The target is subunit IIA of a PTS sugar transporter from Candidatus Puniceispirillum sp., a component of the bacterial phosphate relay that drives sugar uptake. The site is a patch of helices, strands and loops, approached here by a 93-residue helical minibinder.

Target sequence: MPLLDFLPTDGVMTGLSASSKKQLIENIAEHAGSLTGLSARAVFDALMQRERLGSTAIGGGTAIPHAVFADLAHSVVIISILEKPVDFDSNDKKPVDIICTILGPDQADCDHLKLVSTASKRLADDSLRDGLRGARTASDVRRCLQPSQATAA

Starting binder: SGSAGTKIVLKVFKRFLKKYGSGSLKKMVERLKKAKGAKEREKAIKQFMNDNPHILDEEVIELLQKLVKSVKDPKKWKKAAEELDKKVKEVLN

Folding the sequences together gives this model.
């Protein structure tokens, strides 16, 4: 599952600032609403509800907020790179500056679940995280996420 | 009935709870313990899959989907639970 197949051109947010986890998710939800036509409030509520069950941080300053919606036909990936890390209740206590938000259809038997699993494995890679932190443009982020570059030794 | 398969499924979810220790996983274990029939078990497993794909391997996701499809047939349920338990032991250890 290539992440780039689900990342729209406008799905990259670089240089983002937020003062809290809640504000960060609110900013992401507003952007997601403009990309998907979903209600920004519905996206915010779903993502926050999921976070209250336990953090979606995977360690190393990375989180993968995710939610499913009946009104989506296809998964959407949104990559957010923060200027300053934000507390995200991570088990490793490290604040996050790389946010991979994944919205998808509400079917357990869909590619959405495998996409989230793939994102978690890709973003556990230190080299990819370092590249994303150095990215200044959407084009830079997309270059970091190329599968051939990610798999080359 | 599905008692033997359900015990195996509970064991699997407790392995996830032990490794990741989240409130979401605690709630899923309790939902499965309290499930009175196939429909409640199906809902609990689907909710777990939707909430936690970031900690699941693709093969584990496929085995959970097979488990969901087996929820109404006690023999298939037990067999799917055994396959899932074997894979989850490998992945989490």
């Amino acid at each position: 599952m290539p992440l780039l197949d689900f990342l729209p051109t406008d799905g990259v947010m670089t240089g983002l600032s937020a003062s809290s986890k809640k504000q960060l998710i609110e900013n992401i939800a507003e952007h997601a609403g403009s990309l998907t036509g979903l209600s920004a409030r519905a996206v915010f509520d779903a993502l926050m509800q999921r976070e209250r069950l336990g953090s979606t941080a995977i360690g190393g300053g990375t989180a993968i907020p995710h939610a499913v919606f009946a009104d989506l036909a296809h998964s959407v990936v949104i990559i957010s790179i923060l200027e300053k890390p934000v507390d995200f209740d991570s088990n490793d206590k490290k604040p996050v500056d790389i946010i991979c938000t994944i919205l998808g259809p509400d079917q357990a038997d869909c590619d959405h679940l495998k996409l989230v699993s793939t994102a978690s494995k890709r973003l556990a890679d230190d080299s990819l995280r370092d590249g994303l932190r150095g990215a200044r443009t959407a084009s830079d982020v997309r270059r970091c996420l190329q599968p051939s570059q990610a798999t080359a030794a | 009935s599905g008692s033997a398969g359900t015990k195996i499924v509970l064991k699997v979810f407790k392995r996830f709870l032990k490794k990741y220790g989240s409130g979401s996983l605690k709630k899923m274990v309790e939902r499965l313990k309290k499930a009175k029939g196939a429909k409640e078990r199906e809902k609990a497993i689907k909710q777990f899959m939707n909430d936690n794909p970031h900690i699941l391997d693709e093969e584990v996701i496929e085995l959970l989907q097979k488990l969901v499809k087996s929820v109404k047939d006690p023999k298939k349920w037990k067999k799917a639970a055994e396959e899932l338990d074997k894979k989850v032991k490998e992945v989490l250890n």

At the outset, binder helices 3 and 4 and the loop between them face the target's His66 and its helix running through Leu113, Lys114, Val116 and Ser117. Binder helix 2 meets the target's Leu53. Every structure and binding effect here is a computed estimate, plausible perhaps, but unmeasured. Each candidate carries replacements in the best binder so far, the incumbent, and is compared with it.

The first candidate, K46Y/M49Y/H54W/Q65N, ranks far worse than the starting design and cannot be placed reliably on the target. In the starting binder, Lys46 and Gln65 engage target Ala108, Met49 rests on target Leu113, and His54 lies against target Thr56 and His66. Three larger aromatic side chains may crowd these surfaces, though no single replacement can be blamed.

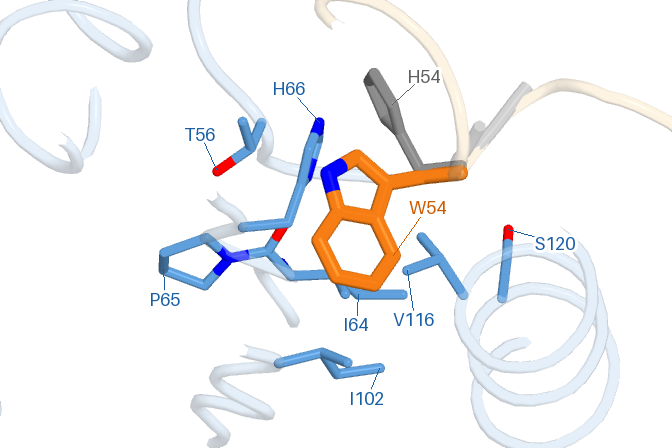
H54W, with the variant laid onto the earlier design's pose near target Thr56, His66 and Ser120, showing the old side chain in gray, the new in orange and target residues in blue. In every panel, a dashed line is a polar contact in that particular model; some don't hold up in repeat predictions, and the text doesn't count them.

With Y20E/S22V/S24G/P53Y, computed binding goes down sharply and the pose becomes uncertain. Binder Tyr20 and Ser22 only graze the target, but Ser24 hydrogen-bonds to target Leu53 through the backbone, and Pro53 nestles against target His66, Leu113 and Val116. Tyrosine may be too large for that spot, and glycine could loosen helix 2.

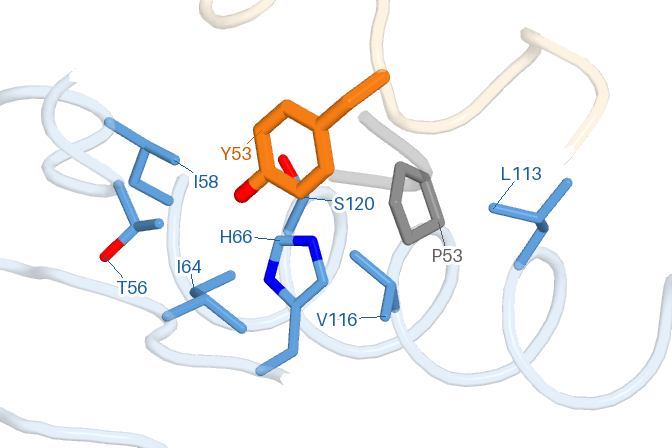
P53Y beside target His66, Leu113 and Val116.

S24A/P53A/E62D ranks better and becomes the incumbent. Binder Ala24 keeps serine's contacts with target Leu53, and the shorter Asp62 keeps the salt bridge to target Lys114 while giving up the packing against it. Ala53 still touches target Leu113 and Val116 but leaves His66. Meanwhile binder Asn50 gains a backbone hydrogen bond to that histidine and a contact with target Val68. Alanine may let the end of helix 3 settle closer, but the credit belongs to the three replacements together.

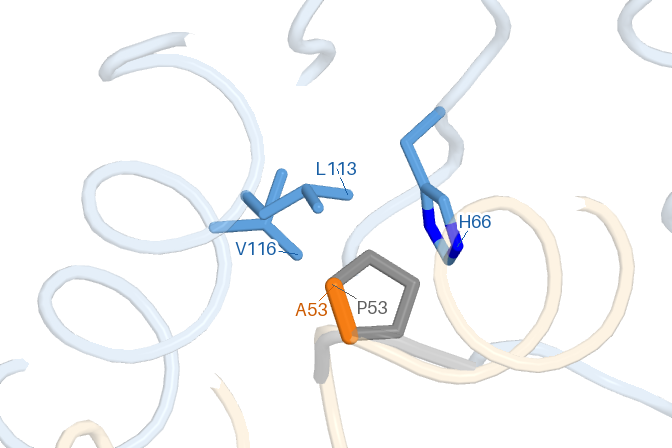
P53A beside target His66, Leu113 and Val116.

Predicted binding is much weaker for S22F/A53L/Q65V, which yields no dependable pose. Leucine adds bulk where binder Ala53 meets target Leu113 and Val116, while valine cannot make the side-chain hydrogen bond from binder Gln65 to the backbone of target Ala108. Either could matter, as could the new ring at peripheral position 22.

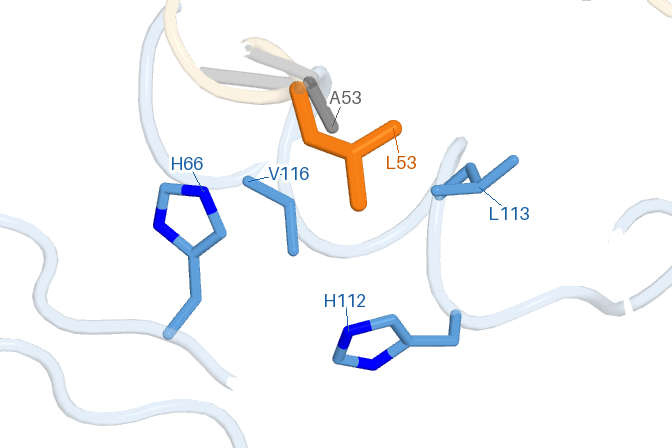
A53L, with the variant laid onto the earlier design's pose, near target His66, Leu113 and Val116.

The candidate L25A/D51Q/H54Y/Q65M underperforms in silico. Binder Gln51 keeps a backbone hydrogen bond to target Arg50 but loses the one to His66, and it lacks aspartate's negative charge beside the arginine. Binder Tyr54 leaves target Thr56 and His66 for Ile58, and Met65 trades the bond to target Ala108 for contact with Cys110. Binder position 25 stays off the interface, yet its neighbors Gly23 and Ala24 lose their backbone bonds to target Leu53. The reduced hold on target His66 is one plausible cause.

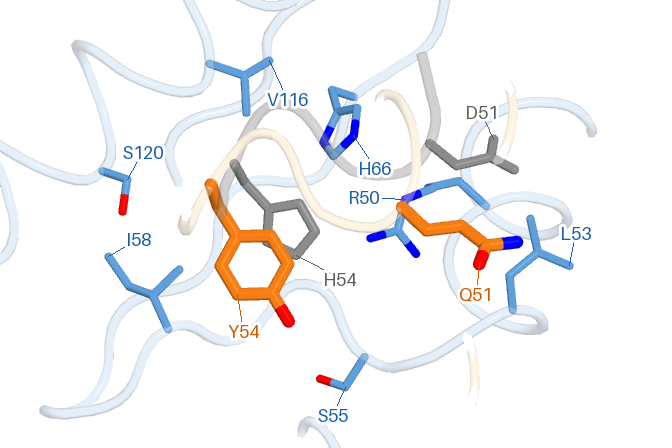
H54Y and D51Q among target Arg50, Leu53, Ile58 and His66.

S22M alone leaves computed binding essentially unchanged, and the incumbent stays. Binder Ser22 brushes target Leu53, whereas methionine finds no lasting partner. The backbone bonds from binder Gly23 and Ala24 to that leucine also vanish, which suggests that this edge of the interface contributes little.

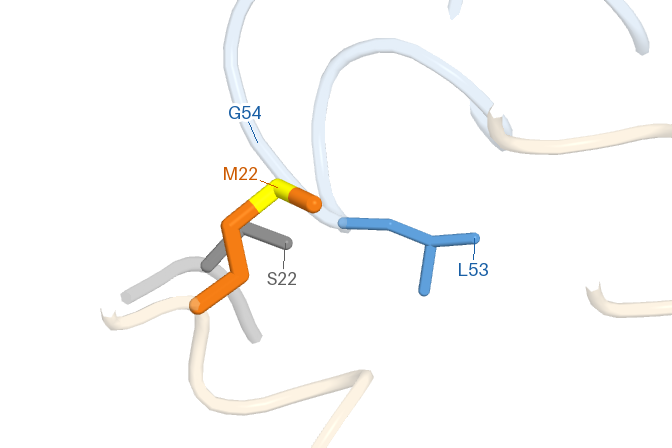
S22M near target Leu53 and Gly54.

For I61D, predicted binding is far weaker, with no trustworthy placement on the target. Binder Ile61 lies against target Leu113 and Lys114. Aspartate might seem a good partner for the lysine, but it removes a hydrophobic contact and probably forces a charge against the leucine, where it would have to shed water.

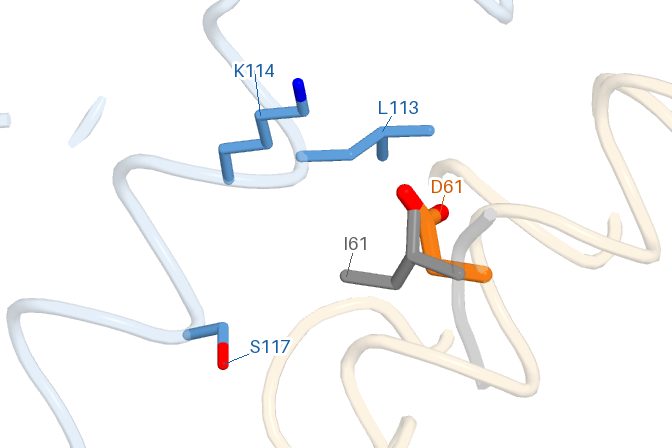
I61D facing target Leu113, Lys114 and Ser117.

A53L on its own ranks far worse, and the complex loses any well-defined arrangement. Both side chains are nonpolar, so the likely problem is size: the space that binder Ala53 fills against target Leu113 and Val116 seems too tight for leucine. This replacement would suffice to account for the earlier result with S22F/A53L/Q65V.

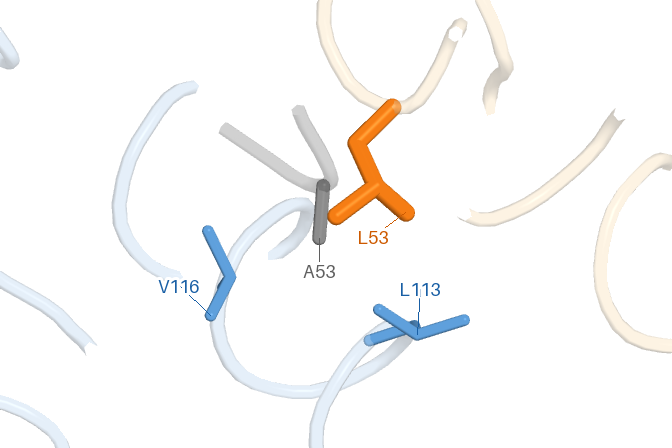
A53L against target Leu113 and Val116.

Computed binding goes down steeply with N52F/A53M/E58Q, and no pose is convincing. Binder Asn52 only skims target Arg50 and His66, and Glu58 lies along target Lys114. The candidate puts two bulky side chains next to each other near target His66 and removes a negative charge beside the lysine, so crowding and charge may both contribute.

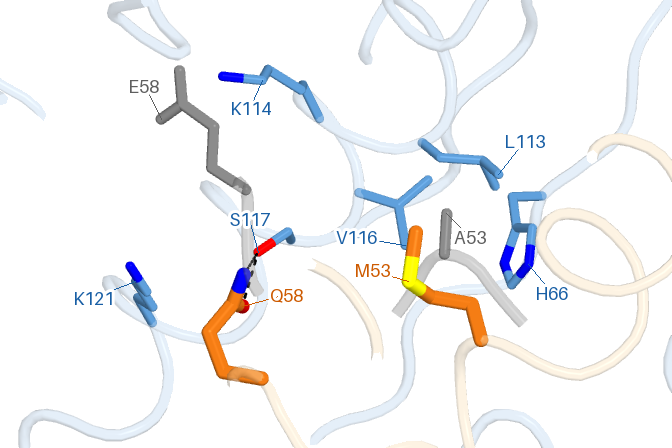
A53M and E58Q near target His66, Leu113, Lys114 and Val116.

N50L outperforms the incumbent in silico and takes its place. Binder Leu50 retains the hydrogen bond to target His66, which uses the backbone and so does not need asparagine. It also keeps the contact with target Val68 and adds one with Ala108. A nonpolar side chain probably suits these two nonpolar neighbors better than an amide does.

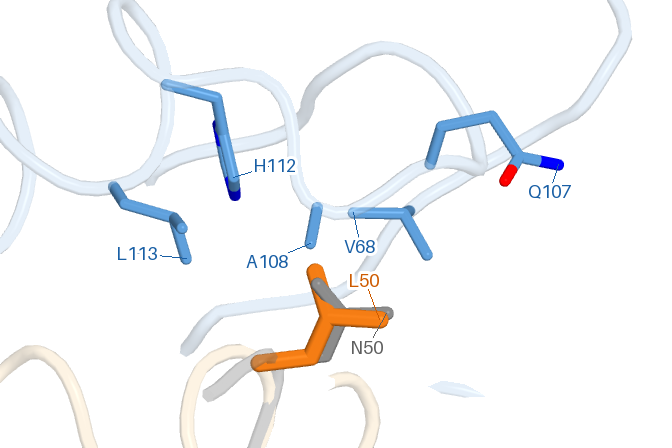
N50L beside target Val68, Ala108 and Leu113.

Tried singly, A53M ranks far worse. Binder Met53 touches more of the target than alanine does, adding His66 and His112 to Leu113 and Val116, and binder His54 gains a hydrogen bond to target His66. However, binder Asp51 loses its backbone bond to that histidine and Lys46 loses target Ala108. The longer side chain appears to win local contacts by unseating helix 3.

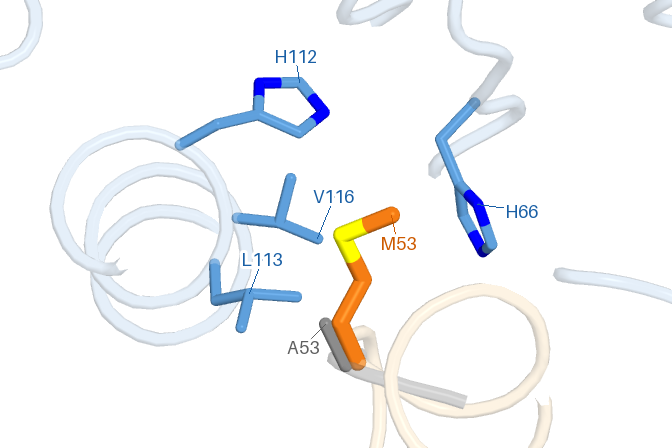
A53M among target His66, His112, Leu113 and Val116.

Predicted binding is stronger with K27V/V29I/A44V/Q65M, and all four replacements are carried forward. Binder Val27, like the lysine before it, just reaches target Leu53, and positions 29 and 44 stay clear of the target. Binder Met65 gives up the hydrogen bond to target Ala108 for light contact with Ala108 and Leu113, while Tyr20 gains a backbone bond to target Asn91. These contacts hardly explain the gain, which may come from packing within the binder.

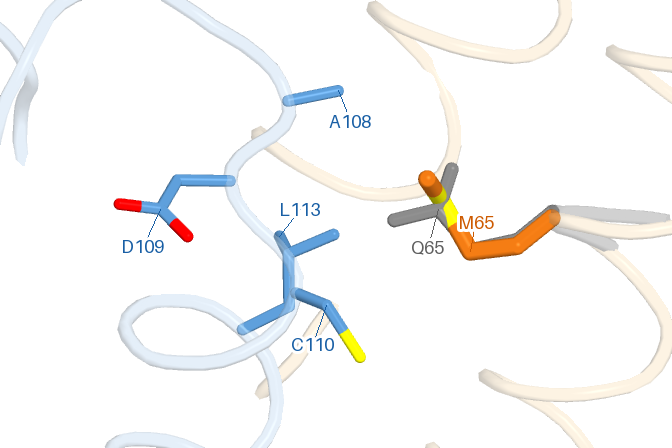
Q65M near target Ala108, Cys110 and Leu113.

Y20L/A53S/E58K underperforms in silico by a wide margin. Binder Leu20 loses the bond to target Asn91, and Gly23 and Ala24 lose theirs to target Leu53. Binder Ser53 and Lys58 keep the same partners as before, but now a hydroxyl faces target Leu113 and Val116, and a positive charge faces target Lys114. Either mismatch could be costly even with the contacts intact.

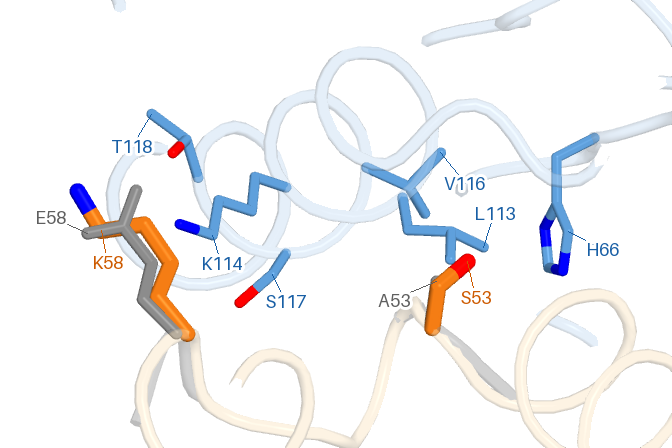
A53S and E58K near target Leu113, Lys114 and Val116.

With L56Q/D57R/E58Y, computed binding goes down. Binder Gln56 preserves the backbone bond to target Ser117. Tyr58 stays against target Lys114, adds Ser117, and hydrogen-bonds to target Thr118 and the backbone of Met1. Binder Arg57, though, loses aspartate's faint contact with target Lys121, and Tyr20 loses its bond to target Asn91. Removing two acids and adding a base near the target's lysines may outweigh the new contacts.

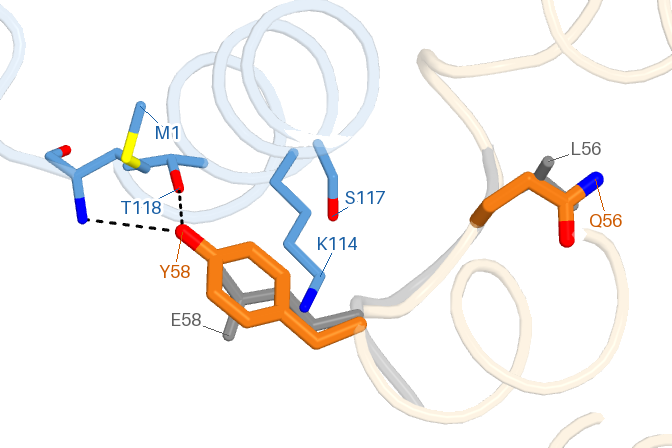
E58Y and L56Q beside target Met1, Lys114, Ser117 and Thr118.

G23Q/L50M/A53N/E58D ranks far worse, with its position on the target unresolved. In the incumbent, these four residues meet target Leu53, His66 and Val68, Leu113 and Val116, and Lys114, respectively. Asn53, larger and more polar than alanine, is a reasonable suspect, but its effect is not separated from the others.

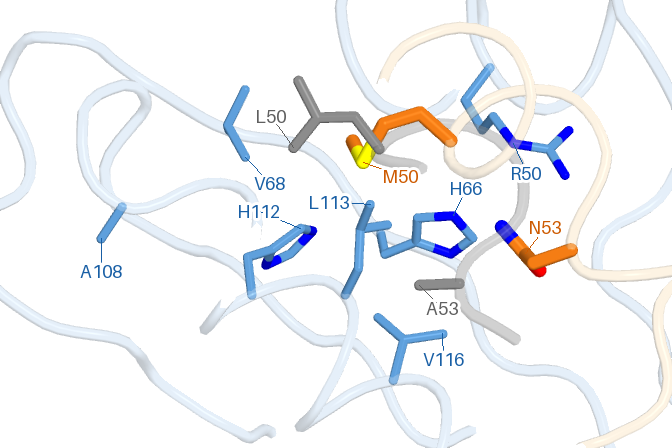
L50M and A53N near target His66, Val68, Leu113 and Val116.

Predicted binding is much weaker for V27T/E58D/M65V. Binder Thr27 still grazes target Leu53 and Asp58 still touches target Lys114, while Val65 loses methionine's light contacts with target Ala108 and Leu113. Such small differences do not explain so large a drop. Threonine, aspartate and valine are all modest helix formers, so the binder's own helices may suffer.

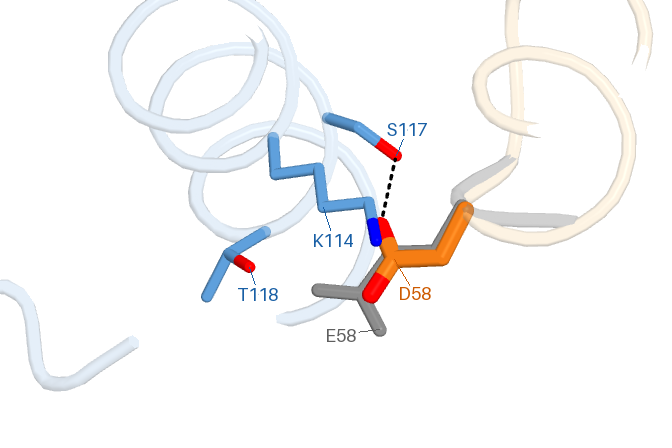
E58D beside target Lys114, Ser117 and Thr118.

The best design overall carries S24A/K27V/V29I/A44V/N50L/P53A/E62D/Q65M. It ranks far better than the starting binder, and its interface is predicted with confidence.

Final binder: SGSAGTKIVLKVFKRFLKKYGSGALKVMIERLKKAKGAKEREKVIKQFMLDNAHILDEEVIDLLMKLVKSVKDPKKWKKAAEELDKKVKEVLN

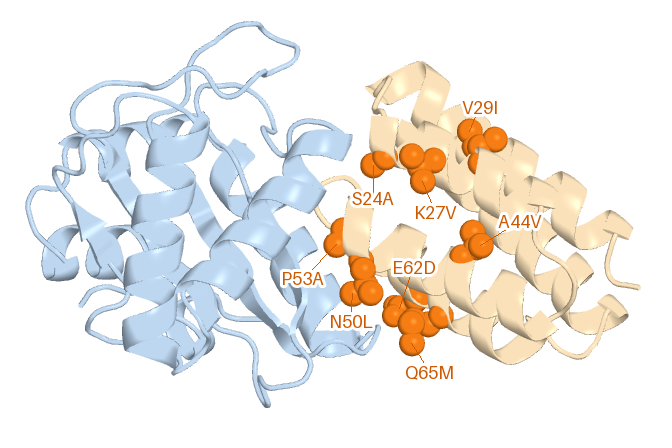
The final complex, with the target in pale blue, the binder in pale orange and side chains that differ from the start as orange spheres.

The predictions favor a binder that covers target Leu113 and Val116 with closely fitted nonpolar side chains. That means a small alanine at binder position 53 and a hydrophobic isoleucine at 61, with Met49 alongside. Leucine is preferred to asparagine at binder position 50, against target Val68. In the best design, binder Leu50, Asp51, His54 and Leu56 also supply backbone hydrogen bonds across target Arg50, His66, Ser117 and Ser120.

Near target Lys114, the favored designs keep acidic residues, with binder Asp62 forming a salt bridge and Glu58 lying along the lysine. Every candidate that replaces Glu58 ranks worse, even with aspartate, although none changes it alone. The clearest things to avoid are leucine or methionine at binder position 53 and aspartate at 61. Polar residues at 53 and added positive charge near the target's lysines also look unfavorable, on less direct evidence.